Side-chain replacements in a nanobody directed at a PepSY domain-containing protein

The starting design was a 124-residue nanobody (VHH), modelled with all three CDRs against a site made mostly of loops on a PepSY domain-containing protein from Acidobacteriota. Every structure and binding effect described here, however plausible, was computed and not measured.

Target sequence, possibly a single domain of the protein: MSFNKDTAAKKAMEDLATRLGVDEGGIETRSVDEKDFPDMSLGAPAEGEMSASMISSGWVIKLGADGKGYEYRADKYQLRLVDFEGTNHVVVS

Starting nanobody: EVQLVESGGGLVQPGGSLRLSCAASGFDFDDKFMSWVRQAPGKGLEWVAVIKLETGAKDYVDSVKGRFTISRDNAKKSLYLQMNSLRAEDTAVYYCARNLPRYIPGDDDSFGVRGQGTLVTVSS

Predicted complex (target, then binder):
Amino acid sequence: MSFNKDTAAKKAMEDLATRLGVDEGGIETRSVDEKDFPDMSLGAPAEGEMSASMISSGWVIKLGADGKGYEYRADKYQLRLVDFEGTNHVVVS
Amino acid sequence: EVQLVESGGGLVQPGGSLRLSCAASGFDFDDKFMSWVRQAPGKGLEWVAVIKLETGAKDYVDSVKGRFTISRDNAKKSLYLQMNSLRAEDTAVYYCARNLPRYIPGDDDSFGVRGQGTLVTVSS
Repeated sequence: MSFNKDTAAKKAMEDLATRLGVDEGGIETRSVDEKDFPDMSLGAPAEGEMSASMISSGWVIKLGADGKGYEYRADKYQLRLVDFEGTNHVVVS
Repeated sequence: EVQLVESGGGLVQPGGSLRLSCAASGFDFDDKFMSWVRQAPGKGLEWVAVIKLETGAKDYVDSVKGRFTISRDNAKKSLYLQMNSLRAEDTAVYYCARNLPRYIPGDDDSFGVRGQGTLVTVSS
């Protein structure tokens, strides 16, 4: 299975809703922008993770809930939640 | 099912060269990553090199940069590692692995599916 822009954004909304304990209707998509990331962790390594320094083309997905902003990053292989409660999270890989 | 078979290992003197091969089957060999990892005697797995099969983009662990070259032949579903200027510390069992552009040191499960390996011994 691989992501496109739309499936990555949908999965990000599902993940955030679960983490916040809210319905997806309480989550807004603020932006989904194409981005070339510097490495295979999309510049957002999980704790202890090492990754290849290859450019990966993907998306920055910015979501909002209860007036707070959240950032996900994806390419066609993975989805990451950036700096959530002090750490990065690999949501799908 | 994915199958990976490494070959080309052997005994070589310091400063020597070897070329390792990996025959792969059971997946599309054109939009995935392939890697070499190694395990020195008594040590954990170490990631060595990775290539994106579609584009040929490559990366290496710092200790082998300038000495090792990863390559592939997508038509033959084969992965290669040219090892030059070999050193005693390169002695290890070398494995090819699928979809390993990232890993967690000390967590062998993060290194994915591997073949049975090929032994490289660098000794005077």

Numbering is sequential along each chain and follows no antibody scheme. In CDR1, Asp31 formed a salt bridge with target Lys76, and Phe33 lay against target Met40, Met54 and Tyr77. Asp59 of CDR2 hydrogen-bonded to the backbone of target Ser53. CDR3 ran along the target loop from Gly48 to Ala52, pairing backbones with it at Met50 and Ala52. Each mutant was made from the best design so far, the incumbent, and compared with it.

The first mutant carried p.Lys32Gly, at a CDR1 lysine with no steady hold on the target. It came out ahead in the prediction and became the incumbent. Gly32 only grazed target Tyr77, so contacts explain little; glycine may have let the loop adopt a more suitable shape.

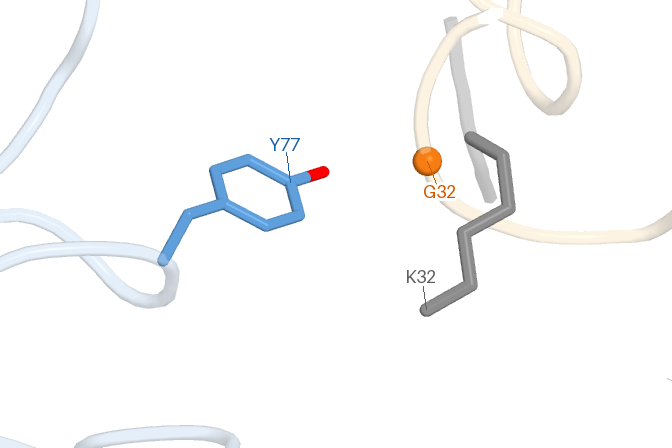
Binder p.Lys32Gly near target Tyr77, with the old side chain in gray, the new in orange and the target in blue. Only one of the repeated predictions is pictured each time, with dashes for its possible hydrogen bonds; the description keeps to bonds found in a majority of the models.

In CDR3, p.Tyr103Met replaced a tyrosine that rested on target Met50 and shared a backbone hydrogen bond with it. Predicted binding was weaker, and tyrosine stayed. Methionine preserved both interactions, but binder Pro101 lost its backbone bond to target Ala52 and binder Arg102 lost target Ser51 and Ser93, suggesting that the cost lay in the neighbouring residues.

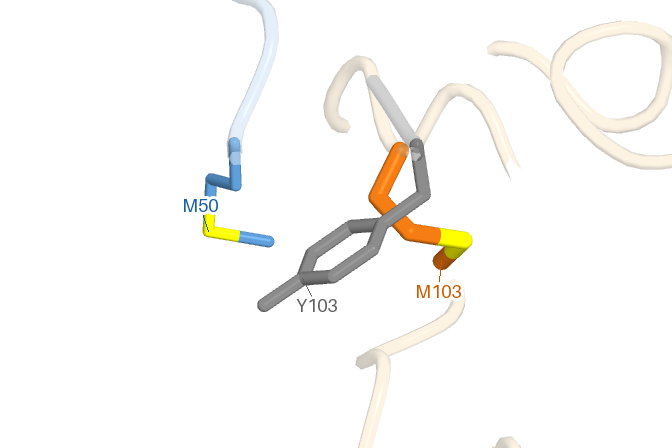
Binder p.Tyr103Met beside target Met50.

The replacement p.Phe33Leu removed the CDR1 ring that touched target Met40, Met54 and Tyr77. This mutant was inferior by the score. Leucine still reached Met40 and Tyr77 but not Met54. Binder Val50 and Lys52 picked up that methionine, apparently without making up for the broad aromatic face.

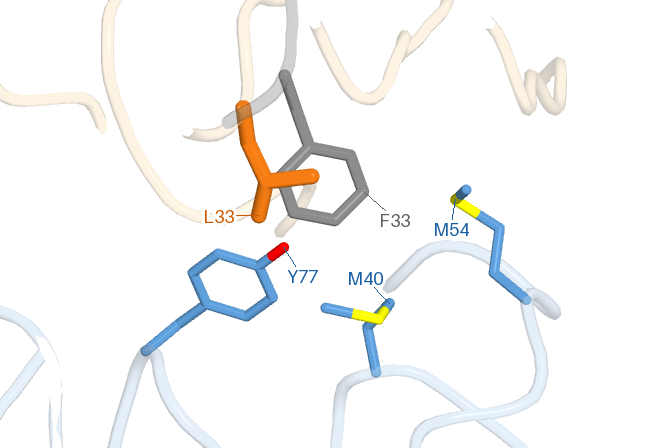
Binder p.Phe33Leu among target Met40, Met54 and Tyr77.

The next mutant combined p.Ala57Glu, p.Arg102Val and p.Tyr103Phe. Ala57 in CDR2 had hardly reached target Met54, and Tyr103 lay on target Met50. Arg102 had touched target Ser51 and Ser93 and formed a salt bridge with Glu49, but sat near the target's positively charged Arg80. Computed binding went up, and all three were carried forward. Glu57 leaned on Met54, Val102 met target Met40, Glu49 and Ser51, and Phe103 kept the tyrosine's contacts. Relief of charge repulsion and added packing are both plausible, but no replacement was isolated.

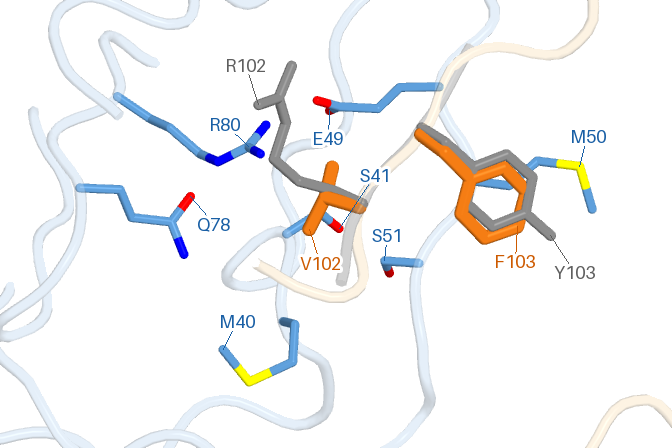
Binder p.Arg102Val and p.Tyr103Phe with target residues including Met40, Glu49, Met50 and Arg80.

With p.Gly32Asp, an acidic side chain went where glycine had brushed target Tyr77. The mutant came out behind in the prediction. Aspartate found no lasting contact, just as lysine had not, which hints that the backbone freedom of glycine mattered more here than charge.

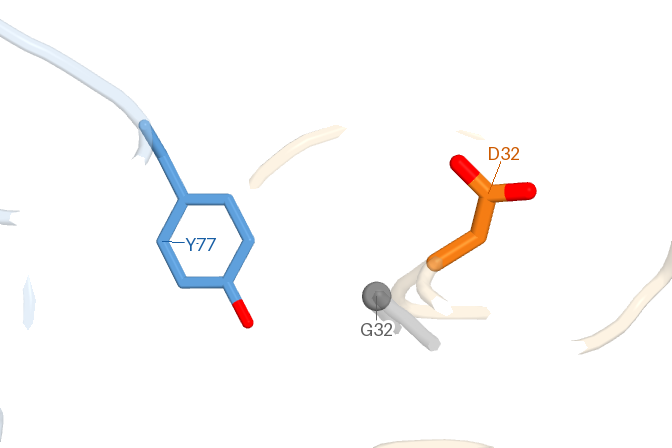
Binder p.Gly32Asp near target Tyr77.

The pair p.Glu57Gln and p.Leu100Gly altered a glutamate lying on target Met54 and a CDR3 leucine lying on target Tyr77 and Gln78. The result was superior by the score and took over as incumbent. Gln57 touched target Met54 and Ile55 and hydrogen-bonded to the Ile55 backbone, while Gly100 only skimmed target Met40. Binder Gly32 gained a backbone bond to Tyr77, and framework Trp47 reached target Met50 and Ala52, although binder Pro101 let go of Met40 and Ala52. The interface seems to have resettled, and neither replacement can be credited alone.

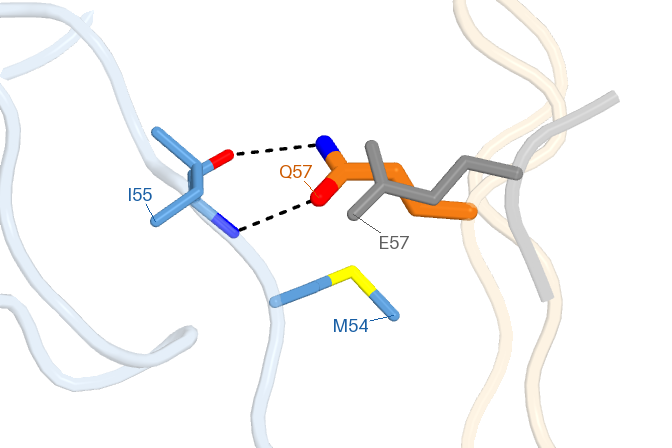
Binder p.Glu57Gln against target Met54 and Ile55.

In CDR2, p.Gln57Trp and p.Asp59His were made together. Gln57 had contacted target Met54 and Ile55, while Asp59 lay against target Ala52 and Ser53 and bonded to the serine's backbone. Predicted binding was far weaker. The nanobody could not be placed reliably, so there were no new contacts to read; two bulky rings may have been too much for this close approach to the target backbone.

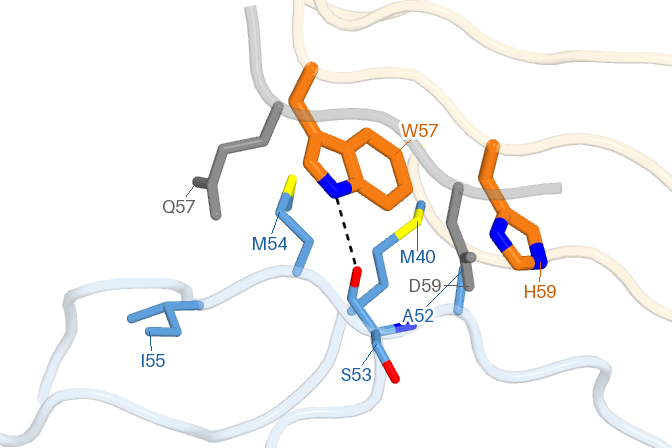
Binder p.Gln57Trp and p.Asp59His with target Met40 and Ala52 through Ile55.

The replacement p.Pro105Met changed a CDR3 proline that sat against target Met50. Computed binding was essentially unchanged, and proline was retained. Methionine kept that contact and added packing and a backbone hydrogen bond with target Gly48, while binder Ile104 settled onto target Gly48 and Glu49. The loss of proline's rigidity may have offset these additions.

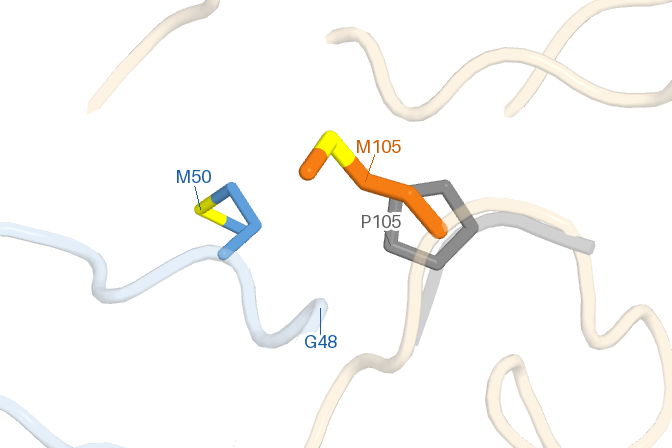
Binder p.Pro105Met beside target Gly48 and Met50.

Another mutant joined p.Lys52Glu, p.Gln57Asp and p.Gly100Pro. Lys52 and Gln57 had both lain on target Met54, Gln57 also bonding to target Ile55, and Gly100 had scarcely met target Met40. It proved inferior by the score. Glu52 hydrogen-bonded to target Tyr77, Asp57 kept only Met54, and Pro100 touched target Ser93. Binder Asp31 and Glu54 lost their bonds to Tyr77, and Asp31 its salt bridge to target Lys76. Extra negative charge may have disturbed this already acidic part of the binder, though the proline could also be responsible.

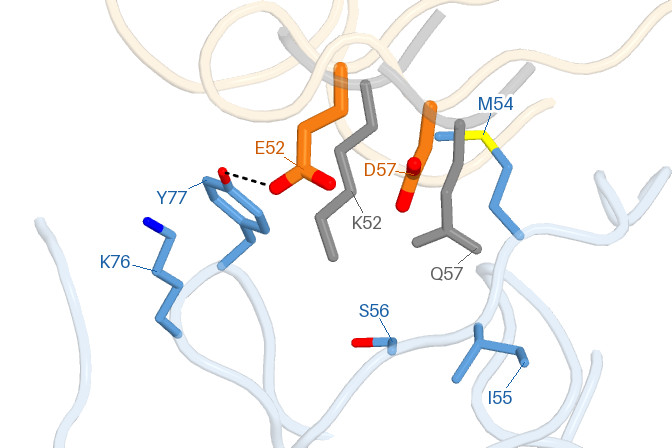
Binder p.Lys52Glu and p.Gln57Asp with target Met54, Ile55, Ser56, Lys76 and Tyr77.

Next, p.Phe33Leu was paired with p.Gln57Tyr, changing the ring on target Met40, Met54 and Tyr77 and the amide bonded to target Ile55. Computed binding went down sharply. Leu33 held only Met40, and Tyr57 lay on Met54 without the Ile55 bond. Leucine had already been costly alone in an earlier background, so it probably contributed, but the tyrosine's share is unknown.

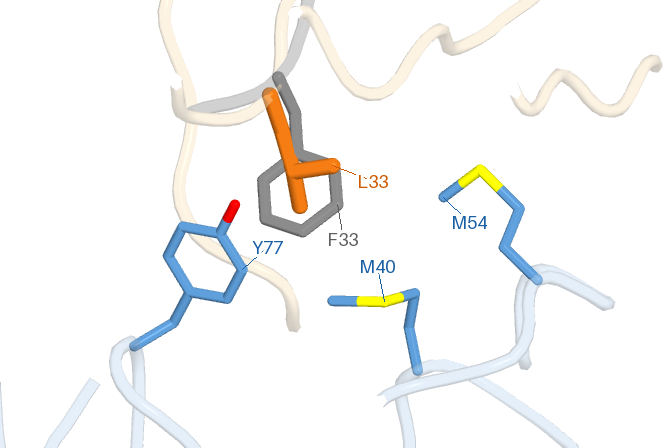
Binder p.Phe33Leu with target Met40, Met54 and Tyr77.

The single replacement p.Phe33Met put a flexible chain in place of that same ring among target Met40, Met54 and Tyr77. In the prediction it came out behind. Like leucine, methionine missed Met54, and binder Gly32 also lost its bond to Tyr77. Hydrophobic character alone appeared insufficient to span this patch.

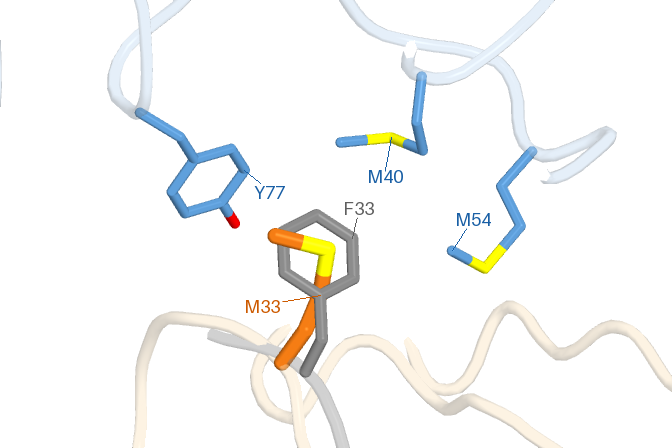
Binder p.Phe33Met among target Met40, Met54 and Tyr77.

In CDR3, p.Phe103Lys came with p.Ile104Thr. Phe103 had touched target Met40 and paired backbones with target Met50, whereas Ile104 made only glancing contact with target Gly48 and Glu49. The mutant was far inferior by the score, and no dependable binding arrangement emerged. A charge among the target's methionines is a likely cause, although the threonine was not tested separately.

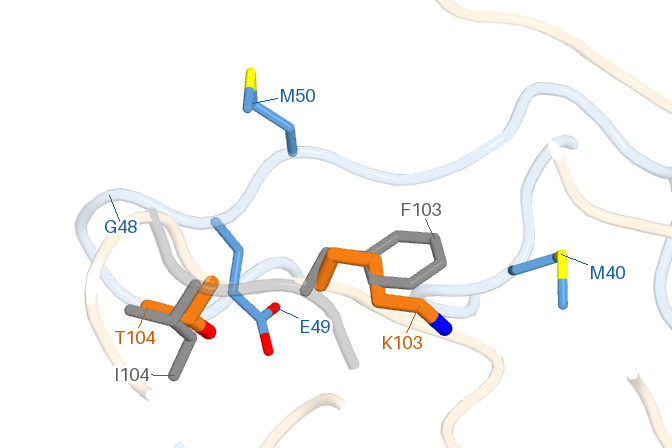
Binder p.Phe103Lys and p.Ile104Thr with target Met40, Gly48, Glu49 and Met50.

The replacement p.Asp59Asn exchanged acid for amide at the residue that touched target Ala52 and bonded to the backbone of target Ser53. Predicted binding was much weaker, with the nanobody's position left uncertain. Since the two side chains are nearly the same size, the carboxylate itself probably mattered, perhaps as a strong acceptor for a backbone NH. Its loss could also account for the earlier mutant containing His59.

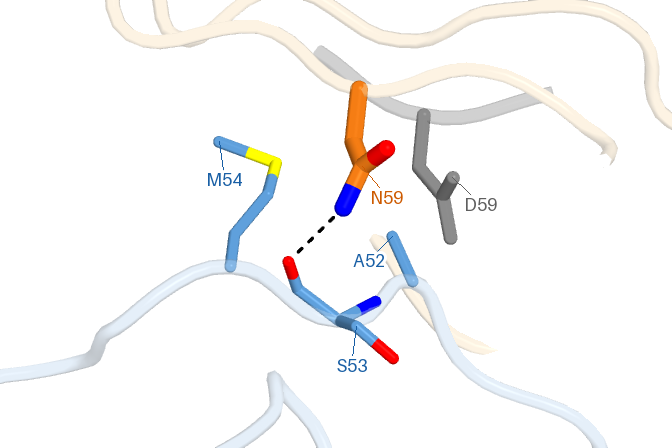
Binder p.Asp59Asn beside target Ala52, Ser53 and Met54.

With p.Gly100Asp, a charged side chain replaced the CDR3 glycine that just reached target Met40. This mutant came out far behind in the prediction. Asp100 merely brushed target Ser93. Binder Pro101 and Phe103 gained some packing, but binder Gly32, Trp47 and Lys52 lost interactions with target Tyr77, Met50 and Met54, respectively. The aspartate may have shifted how the whole nanobody sat.

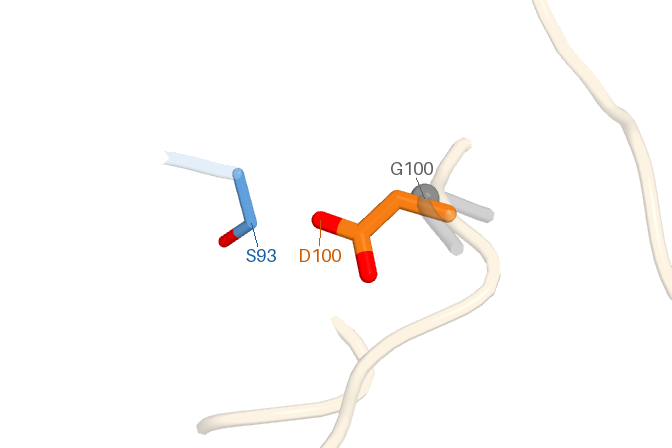
Binder p.Gly100Asp near target Ser93.

The replacement p.Phe103Met changed the residue whose ring lay on target Met40 and whose backbone bonded to target Met50. Predicted binding was stronger, making this the incumbent. Met103 kept the bond and nestled against both methionines, although binder Trp47 lost target Ala52. Methionine had fared worse than tyrosine here while Leu100 and Arg102 were present, so its value probably depended on the surrounding loop as well as on the residue it replaced.

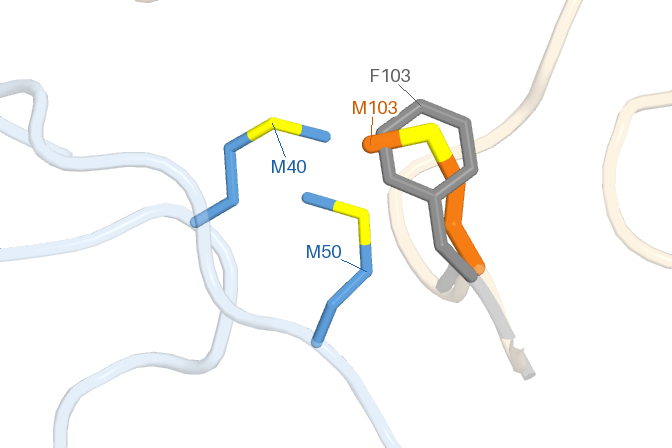
Binder p.Phe103Met with target Met40 and Met50.

Then p.Met103Leu placed a branched side chain at that contact with target Met40 and Met50. The two designs were about level by the score, and methionine remained. Leucine reproduced the packing and the backbone bond, suggesting that a nonpolar side chain of this size sufficed and the sulfur was dispensable.

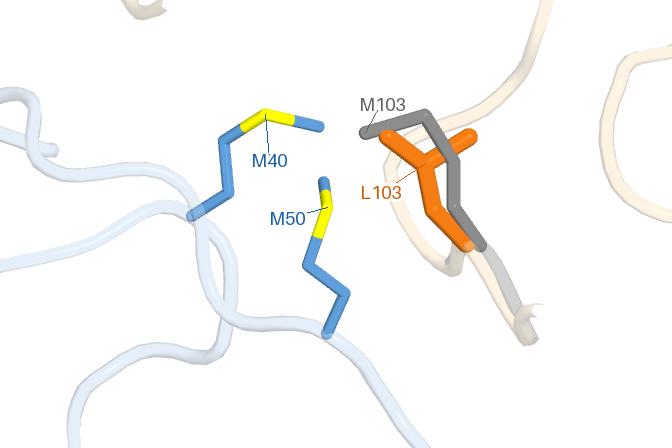
Binder p.Met103Leu with target Met40 and Met50.

A CDR3 mutant combined p.Pro101Val, p.Ile104Leu and p.Pro105Phe. Pro101 had rested on target Tyr77, Gln78 and Ser93, Ile104 lightly on target Gly48 and Glu49, and Pro105 on target Met50. Computed binding went down steeply. Leu104 sat more firmly on its partners, but Val101 kept only Gln78 and Phe105 hardly engaged the target. Farther away, binder Phe33 lost target Met54, and binder Glu54 and Gln57 lost hydrogen bonds. Removing both prolines may have loosened a loop that positioned the rest, though the individual effects cannot be separated.

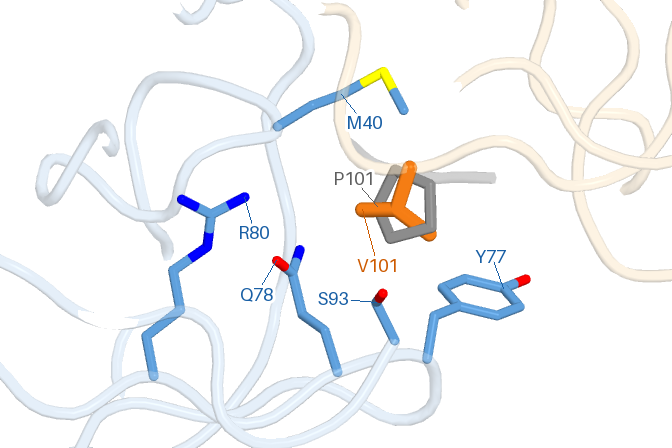
Binder p.Pro101Val with target residues including Tyr77, Gln78 and Ser93.

The pair p.Phe33Tyr and p.Gln57Gly added a hydroxyl to the ring on target Met40, Met54 and Tyr77 and removed the side chain on target Met54 and Ile55. Predicted binding stayed about the same, and the incumbent was kept. Tyr33 preserved the ring's contacts, while Gly57 only grazed Met54. Either the glutamine's bond to Ile55 was dispensable or the tyrosine compensated for its loss.

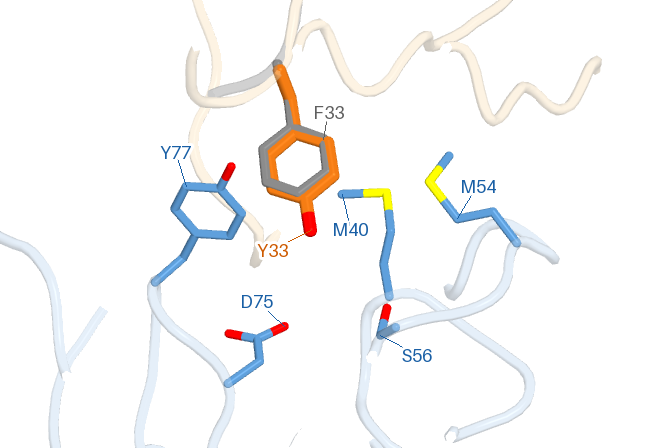
Binder p.Phe33Tyr with target residues including Met40, Met54 and Tyr77.

The best design overall differed from the start by p.Lys32Gly, p.Ala57Gln, p.Leu100Gly, p.Arg102Val and p.Tyr103Met. It was far superior to the start by the score, and its interface was predicted with confidence.

Final nanobody: EVQLVESGGGLVQPGGSLRLSCAASGFDFDDGFMSWVRQAPGKGLEWVAVIKLETGQKDYVDSVKGRFTISRDNAKKSLYLQMNSLRAEDTAVYYCARNGPVMIPGDDDSFGVRGQGTLVTVSS

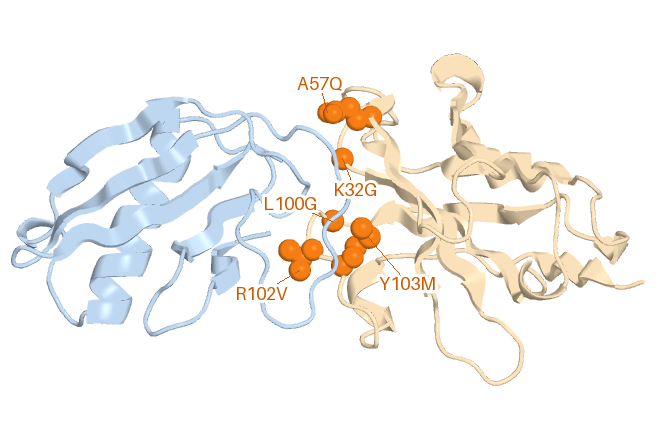
The whole final complex, with the target in pale blue, the binder in pale orange and side chains that differ from the start as orange spheres.

Taken together, the predictions favored a binder that covered target Met40, Met50, Met54 and Tyr77 with nonpolar surface and placed polar anchors around that patch. The clearest preferences were for an aromatic ring at binder position 33, spanning Met40, Met54 and Tyr77, and for aspartate at 59, bonded to the backbone of target Ser53. In the final loop, position 103 was best served by methionine or leucine, lying on Met40 and Met50 while pairing backbones with the latter. Binder Asp31 and Glu54 engaged target Lys76 and Tyr77, though neither was varied. Glycine was favored at binder positions 32 and 100. Valine at 102 and glutamine at 57 belonged to improved combinations, but their separate worth was not established.

The predictions argued against a non-aromatic residue at binder position 33, even a conservative amide at 59, and aspartate at 32 or 100. Less certainly, because the evidence came from combined replacements, they also disfavored positive charge near target Arg80 or among the target's methionines, further acids at binder positions 52 and 57, and the joint removal of binder Pro101 and Pro105.